Side-chain changes in a minibinder against the GTE3 bromodomain

The target is the bromodomain of the Arabidopsis thaliana transcription factor GTE3. The site considered here spans several helical segments and their adjoining loops.

Target sequence: KGTVQILKSCNNLLTKLMKHKSGWIFNTPVDVVTLGLHDYHNIIKEPMDLGTVKTRLSKSLYKSPLEFAEDVRLTFNNAMLYNPVGHDVYHMAEILLNLFEEKWVPL

Starting binder, 77 residues: QSYEEQLEDHLRKARKTVDDAIRNGTRIPFDDVNDMAGDFMDVYYDQVADFPEEKPIADDLTSQMKKLFAGYLIRHR

Predicted complex (target, then binder):
Amino acid sequence: KGTVQILKSCNNLLTKLMKHKSGWIFNTPVDVVTLGLHDYHNIIKEPMDLGTVKTRLSKSLYKSPLEFAEDVRLTFNNAMLYNPVGHDVYHMAEILLNLFEEKWVPL
Amino acid sequence: QSYEEQLEDHLRKARKTVDDAIRNGTRIPFDDVNDMAGDFMDVYYDQVADFPEEKPIADDLTSQMKKLFAGYLIRHR
């Protein structure tokens, strides 16, 4: 399989995540000032979001599909680290991470 | 209806829904927040992606939608 086909598959999966009912909150960076999350950067050392992933894909900045997968996982793992179990945002991140891993393994 | 008017209509209805819930002391169900945000984002992805000159306005409206809904969800942890 060629690199172009793998990148198309990554983009298709990313689009599915971004258009998912629960995906809207992860499509841009967390705005800590607007949302009043003053401890966010103390807890989350490497912020990531699906919009940044999309930009990196479109600019061919990932050297392998594994780098793409790392950033997708980082997006949702950050949300599940910052937000406690039982919080709506934790649940949204958990749903999307599970969808990603389900579809990613066959790629 | 222009995509801008559609986004503004969605945001206006969402603000009313949030304001009504706060005034009435009721909680907006999680699925309803997602449906309203999803309806907004459907317009964005269907119509803005093909018109880069409209992106700054659509991005501003998207920021307002996220502030409304993400703020609501986060503050009601």
């Amino acid at each position: 399989k060629g690199t172009v086909q793998i990148l198309k598959s990554c983009n298709n999966l990313l689009t599915k995540l971004m258009k998912h009912k629960s995906g809207w909150i992860f499509n841009t960076p967390v705005d800590v000032v607007t949302l009043g999350l003053h401890d966010y950067h103390n807890i989350i050392k490497e912020p990531m979001d699906l919009g940044t992933v999309k930009t990196r894909l479109s600019k061919s900045l990932y050297k392998s599909p594994l780098e793409f997968a790392e950033d997708v996982r980082l997006t949702f793992n950050n949300a599940m680290l910052y937000n406690p179990v039982g919080h709506d945002v934790y649940h949204m991140a958990e749903i999307l991470l599970n969808l990603f891993e389900e579809k990613w393994v066959p790629l | 209806q222009s995509y801008e008017e559609q986004l503004e209509d969605h945001l206006r209805k969402a603000r009313k829904t949030v304001d009504d819930a706060i005034r009435n002391g009721t909680r907006i169900p999680f699925d309803d927040v997602n449906d309203m945000a999803g309806d907004f984002m459907d317009v964005y992805y269907d119509q803005v992606a093909d018109f880069p000159e409209e992106k700054p306005i659509a991005d501003d409206l998207t920021s307002q939608m996220k502030k409304l809904f993400a703020g609501y969800l986060i503050r009601h942890r």

On the target, the site combines hydrophobic residues (W24, I25, L35, L37, M92) with basic (K19, K21), acidic (D31, D88) and other polar ones (S22, T34, H87, H91). All structures and outcomes are computed rather than measured, with the effect of each change inferred from a prediction of the complex. Each candidate is made from, and compared with, the best design so far, called the parent.

1. The first candidate changes R to Q at position 77, in the binder's C-terminal loop, and predicted binding is improved. The starting design cannot be placed reliably on the target, so there are no arginine contacts to compare. Q77 lies against target H87 and D88 and hydrogen-bonds to the backbone and side chain of D88. An amide can both donate and accept hydrogen bonds, which may suit this polar spot. Q77 is carried forward.

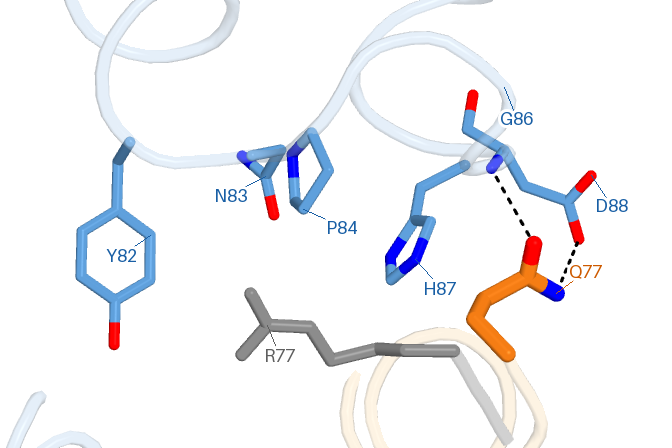
R to Q at position 77 near target G86, H87 and D88, with the old side chain in gray, the new one in orange and target residues in blue. Only one of the repeated predictions is pictured each time, with dashes for its possible hydrogen bonds; only those that persist from model to model count as bonds in the text.

2. With L changed to A at position 73, in helix 3, computed binding goes down sharply. In the parent, L73 contacts target W24, D88 and M92, whereas the alanine candidate has no dependable placement. The leucine probably fills the space between these residues, which a methyl group is too short to span. The parent is retained.

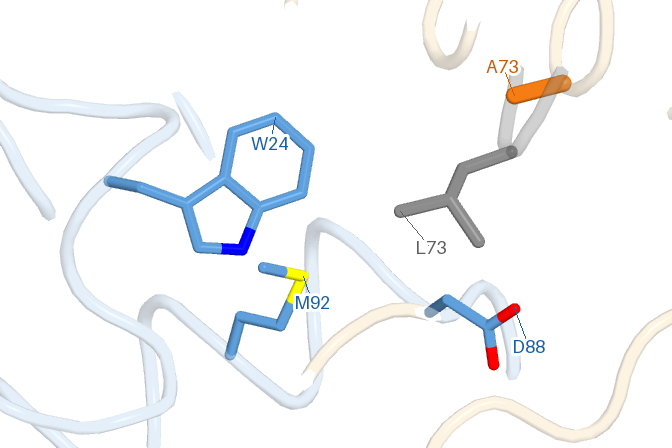
L to A at position 73, overlaid on the parent's pose, with target W24, D88 and M92.

3. Changing A to S at position 70, also in helix 3, is disfavored by the calculation. The alanine rests against target I25 and L35, and with serine the arrangement of the complex becomes uncertain. A likely reason is that a hydroxyl must give up water to sit among aliphatic side chains that offer no hydrogen bond in return. A70 stays.

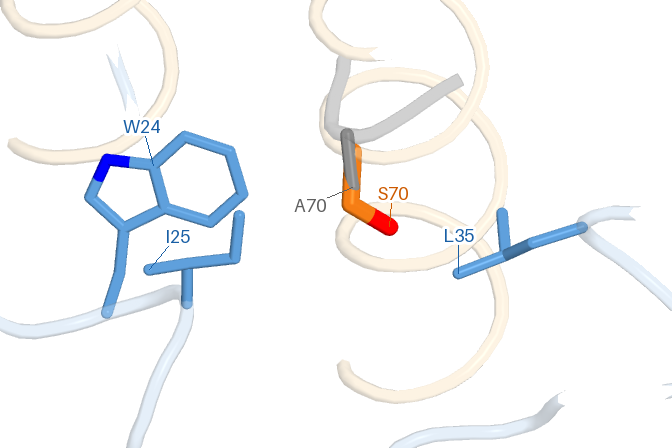
A to S at position 70, with target W24, I25 and L35.

4. This candidate changes F to K at position 30, in helix 2, and predicted binding is greatly improved. Lysine keeps the phenylalanine's packing against target D88, H91 and M92 and adds a hydrogen bond to H91. Elsewhere, binder A70 gains contact with target W24, and binder N34 loses its hydrogen bond to target S22. A flexible aliphatic chain may fit this partly polar patch better than a rigid ring, with the amine possibly contributing as well. The candidate becomes the parent.

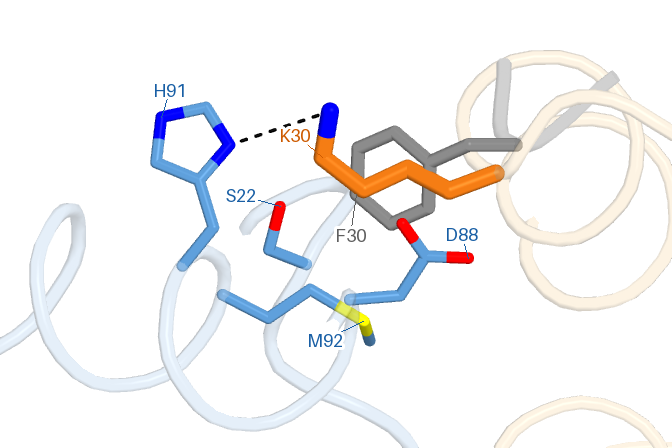
F to K at position 30, with target S22, D88, H91 and M92.

5. Changing Q to H at position 77 is strongly disfavored by the calculation. Histidine still touches target H87 and forms a hydrogen bond to it, but the glutamine's packing and hydrogen bonding with target D88 disappear. This suggests that engaging H87 is a poor substitute for reaching D88. The parent keeps Q77.

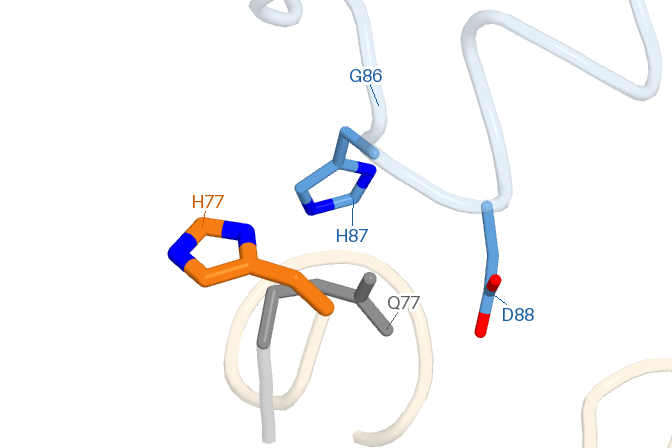
Q to H at position 77, with target G86, H87 and D88.

6. When Q is changed to Y at position 77, predicted binding is much reduced. The prediction settles on no trustworthy complex, so nothing can be said of what replaces the glutamine's contacts with target H87 and D88. Taken with the histidine result, this suggests that a ring cannot reproduce the fit of the slender amide. The change is dropped.

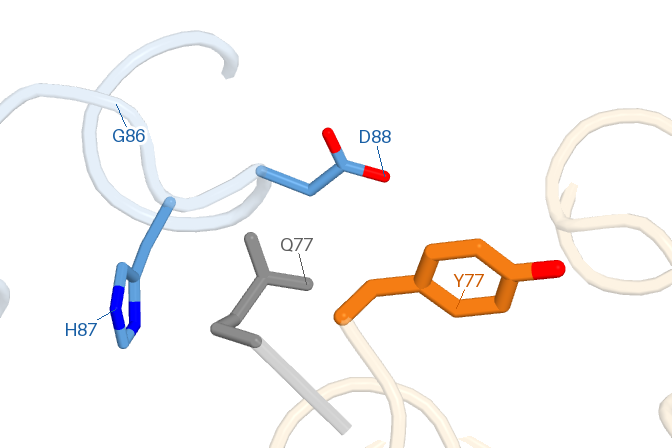
Q to Y at position 77, beside target G86, H87 and D88.

7. Changing R to H at position 75, near the end of helix 3, makes computed binding go up. Both residues hydrogen-bond to the backbone of target L35, so the contacts do not explain the gain. They do show that the long, charged arginine is not needed to make this bond in the model. H75 is carried forward.

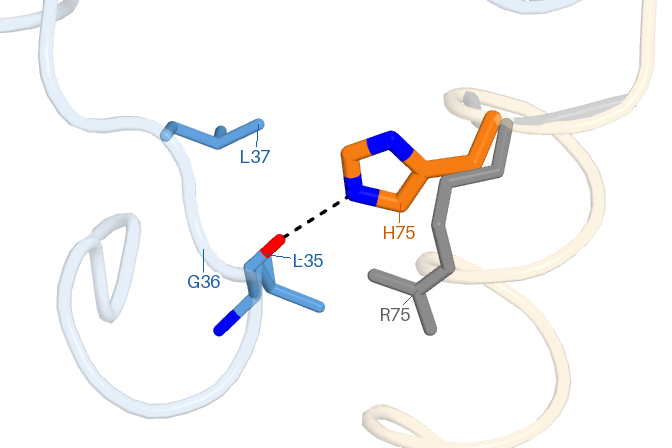
R to H at position 75, with target L35, G36 and L37.

8. The change of K to V at position 66, in helix 3, is favored by the calculation. Lysine lies against target W24 and hydrogen-bonds to its backbone and to target T28, while valine keeps only the packing with W24. Surface hydrogen bonds compete with water and can be worth little, and a compact side chain may cover the tryptophan at less cost than a long one that must be held still. The new parent carries V66.

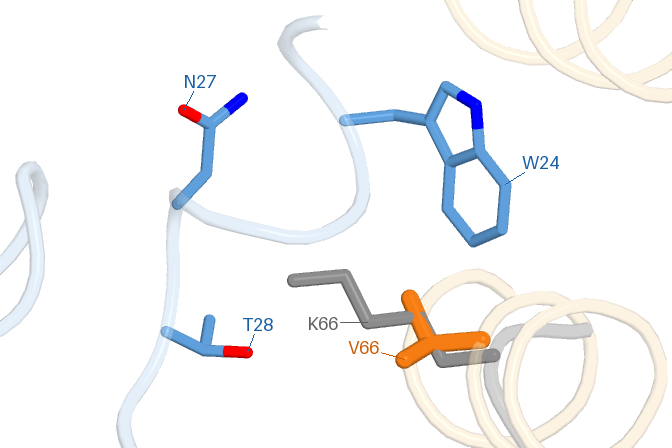
K to V at position 66, with target W24, N27 and T28.

9. Here A is changed to P at position 37, within helix 2, and computed binding goes down steeply. Proline touches target W24 as alanine does, but the surrounding interface shifts. Binder K30 trades its packing against target D88 and H91 for a salt bridge with D88, and binder R27 loses its own salt bridge to that residue. Binder V66 and K67 gain contact with target I25 and D31, respectively. Proline lacks the backbone NH that a helix needs, so distortion of helix 2 is a plausible cause. The parent stands.

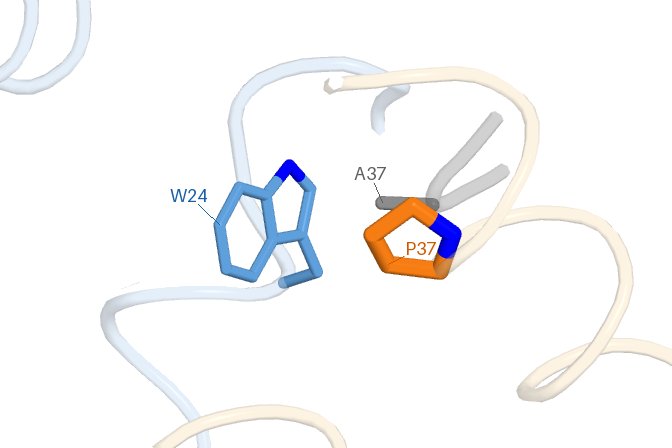
A to P at position 37, with target W24.

10. This candidate combines G to M at position 71, H to F at position 75 and Q to T at position 77, and predicted binding is reduced. In helix 3, M71 lies against target L35, which glycine only grazes, and F75 contacts target L37 but forfeits the hydrogen bond to the L35 backbone. T77 touches target D88, whereas glutamine in this parent also reaches H87. The added hydrophobic contact may fail to offset these losses, although no single change can be blamed. None is kept.

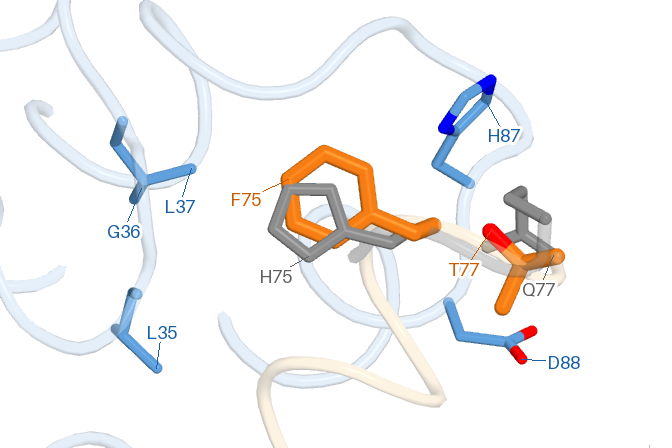
Q to T at position 77 and H to F at position 75, with target L35, L37, H87 and D88.

11. Changing V to I at position 33, in helix 2, is disfavored by the calculation. Valine is only just within reach of target W24, and the longer isoleucine makes fuller contact with it. The contacts do not account for the decline, but they illustrate that extra packing need not improve a prediction. V33 remains.

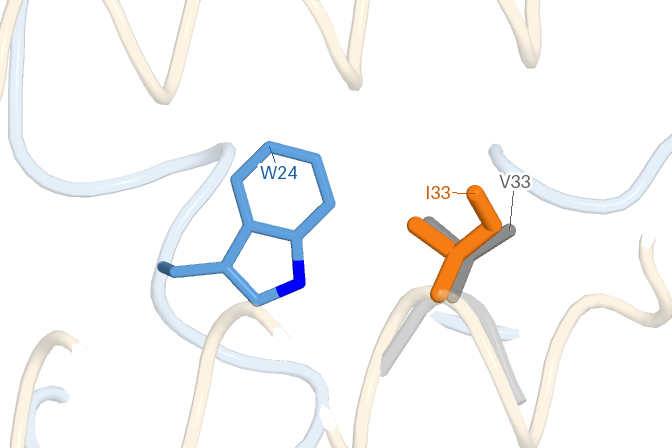
V to I at position 33, with target W24.

12. With K changed to Y at position 30, A to I at position 37 and I to S at position 74, computed binding goes down. Y30 reproduces the lysine's contacts, including the hydrogen bond to target H91, and I37 stays against target W24. In helix 3, S74 scarcely reaches target L37, against which isoleucine packs. Elsewhere, binder V33 gains packing with target W24 and binder N34 a hydrogen bond to target S22, while binder M65 and L73 lose contact with target W24 and M92, respectively. Uncovering L37 is one possible cause, but the changes are not tested separately. The parent is retained.

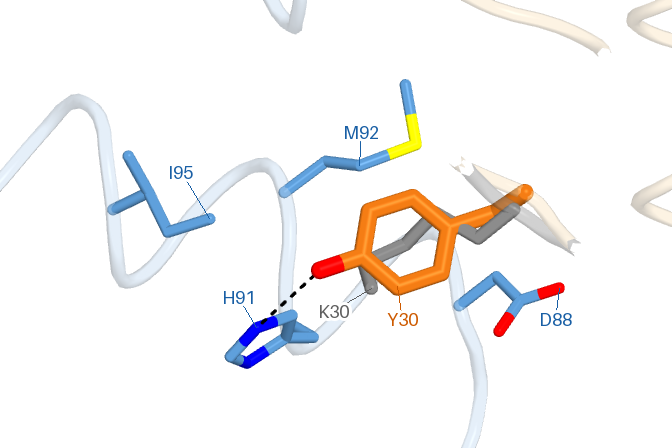
K to Y at position 30, with target D88, H91, M92 and I95.

13. Changing V to T at position 66 leaves predicted binding essentially unchanged. Threonine sits against target W24 as valine does, although binder M65 loses its contact with that residue. Both side chains are small and beta-branched, which suggests that shape matters more here than strict hydrophobicity. The parent keeps V66.

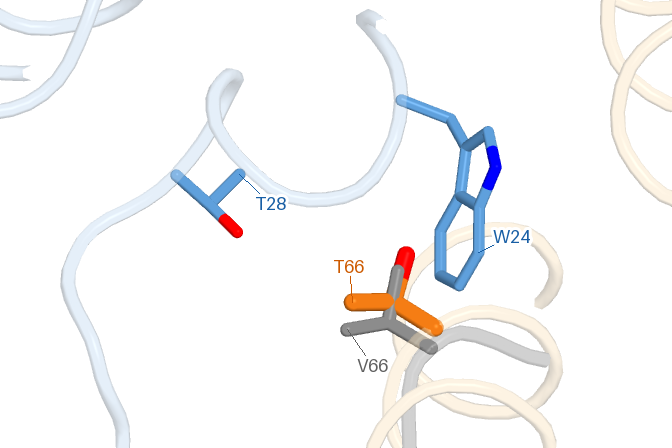
V to T at position 66, with target W24 and T28.

14. The change of A to R at position 37 is heavily disfavored by the calculation. Alanine lies directly against target W24, and the arginine candidate cannot be positioned with any certainty. Arginine is usually comfortable in a helix, so the likelier difficulty is fitting a long, charged group into a close hydrophobic contact, perhaps made worse by the nearby target K21. The change is discarded.

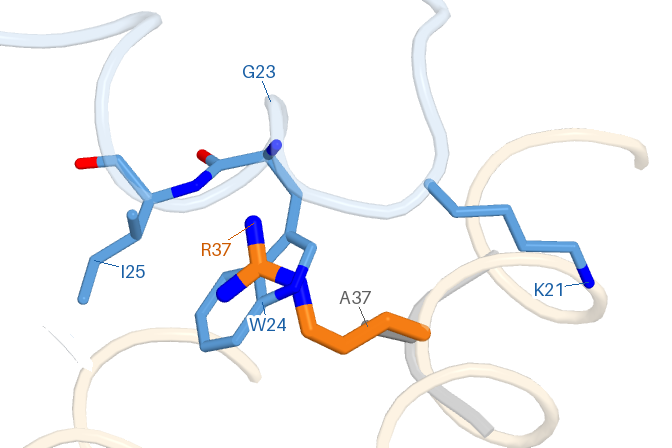
A to R at position 37, overlaid on the parent's pose, with target K21, G23, W24 and I25.

15. This candidate changes N to Y at position 34, A to W at position 37 and Y to W at position 45, all in helix 2, and predicted binding is greatly reduced. In the parent, N34 touches target K21 and hydrogen-bonds to target W24, A37 rests on W24, and Y45 lies against target K19. No reliable complex emerges for the candidate. So much aromatic bulk may hold the helix away from the target, though the share of each change is unknown. The parent stands.

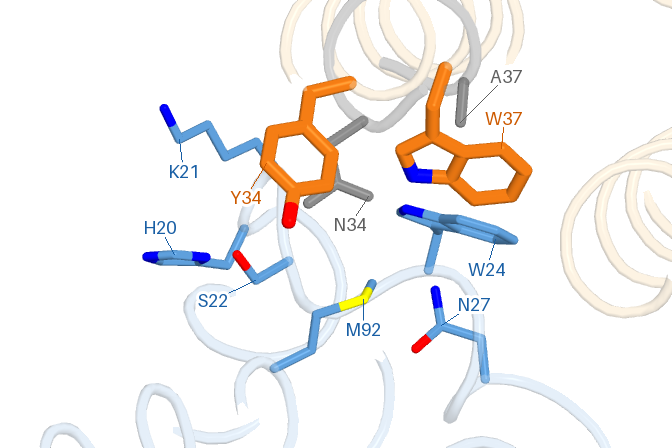
N to Y at position 34 and A to W at position 37, with target K21, S22, W24 and M92.

16. When V is changed to F at position 66, computed binding goes down. Phenylalanine keeps the contact with target W24 and extends to target I25 and L35, so lost packing is not the explanation. Since valine and threonine fare alike and both lysine and phenylalanine fare worse than valine, the position appears to prefer a compact residue. V66 stays.

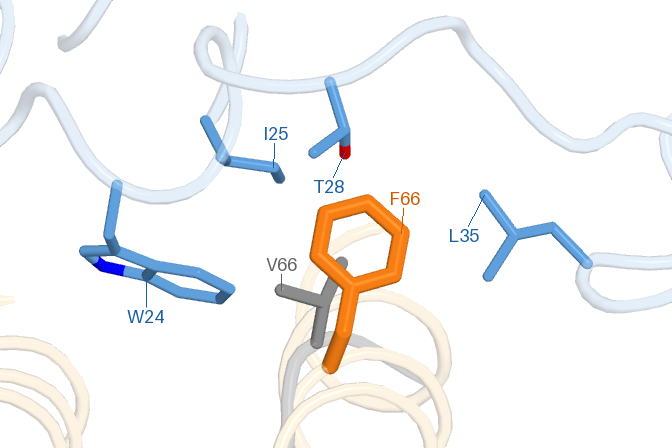
V to F at position 66, with target W24, I25, T28 and L35.

17. With K changed to Y at position 67, in helix 3, predicted binding is about the same. Tyrosine preserves the lysine's contact with target T34 and adds packing and a hydrogen bond with target D31, while binder V33 gains contact with target W24. These additions bring no evident benefit, perhaps because they come at the price of a positive charge near the target's aspartate. K67 is retained.

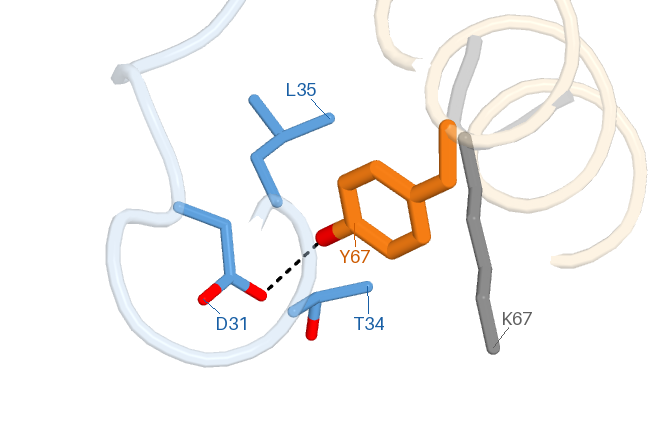
K to Y at position 67, with target D31, T34 and L35.

18. The combination of K to L at position 30, A to M at position 37 and Y to D at position 45 is favored by the calculation. L30 keeps the packing against target D88 and M92 but gives up all contact with H91. M37 lies against target W24, which binder M65 no longer touches, and D45 replaces the tyrosine's packing against target K19 with a salt bridge. Flexible, uncharged methionine may adapt well to the tryptophan ring, and aspartate complements the lysine's charge, but the gain belongs to the set as a whole. All three changes are kept.

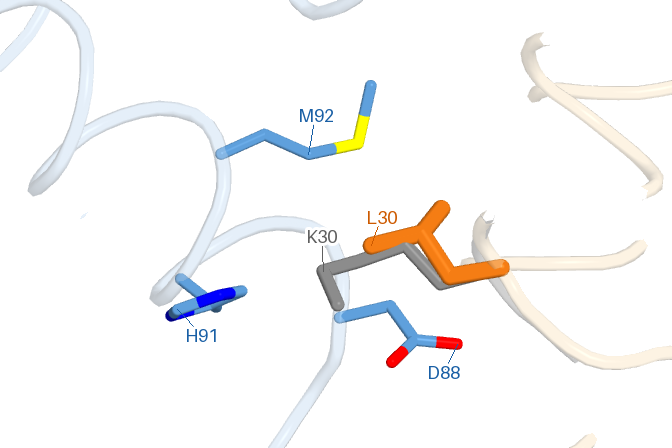
K to L at position 30, with target D88, H91 and M92.

Candidate 18 is the best design of the series. Its interface is modelled with confidence, and its predicted binding is greatly improved over that of the starting design, from which it differs by L30, M37, D45, V66, H75 and Q77.

Final binder: QSYEEQLEDHLRKARKTVDDAIRNGTRIPLDDVNDMMGDFMDVYDDQVADFPEEKPIADDLTSQMVKLFAGYLIHHQ

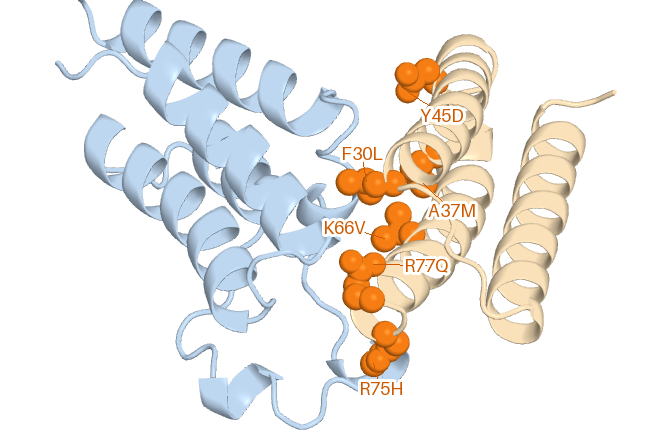
The whole final complex, with the target in pale blue, the binder in pale orange and the side chains that differ from the start as orange spheres.

The predictions favor a binder that surrounds target W24 from two helices, with M37, V66, F69 and L73 packed against it and N34 supplying a hydrogen bond. Position 73 appears to need a substantial hydrophobic side chain that also reaches target D88 and M92. Position 70, against target I25, does better with alanine than serine, and position 66 does best with a small branched residue. Position 37 accommodates alanine or methionine. At position 30, lysine is strongly favored over phenylalanine, and leucine serves in the best combination, suggesting a preference for a non-aromatic chain against target D88 and M92. Binder I74 extends the hydrophobic contact to target L37.

Around this center, the favored design makes polar contacts. Glutamine at position 77, engaging target D88, has the best support, and histidine is preferred to arginine at position 75, beside the backbone of target L35. Binder D31, D45 and K67 form salt bridges with target K21, K19 and D31, respectively, although no candidate demonstrates a separate benefit from any of them, and tyrosine does about as well at position 67.

The predictions argue against proline or arginine at binder position 37, shortening L73 to alanine, isoleucine at position 33, rings at positions 66 and 77, and loading helix 2 with several large aromatic residues at once. Overall, they favor side chains matched in size and polarity to their place on the target over those that simply touch more of it.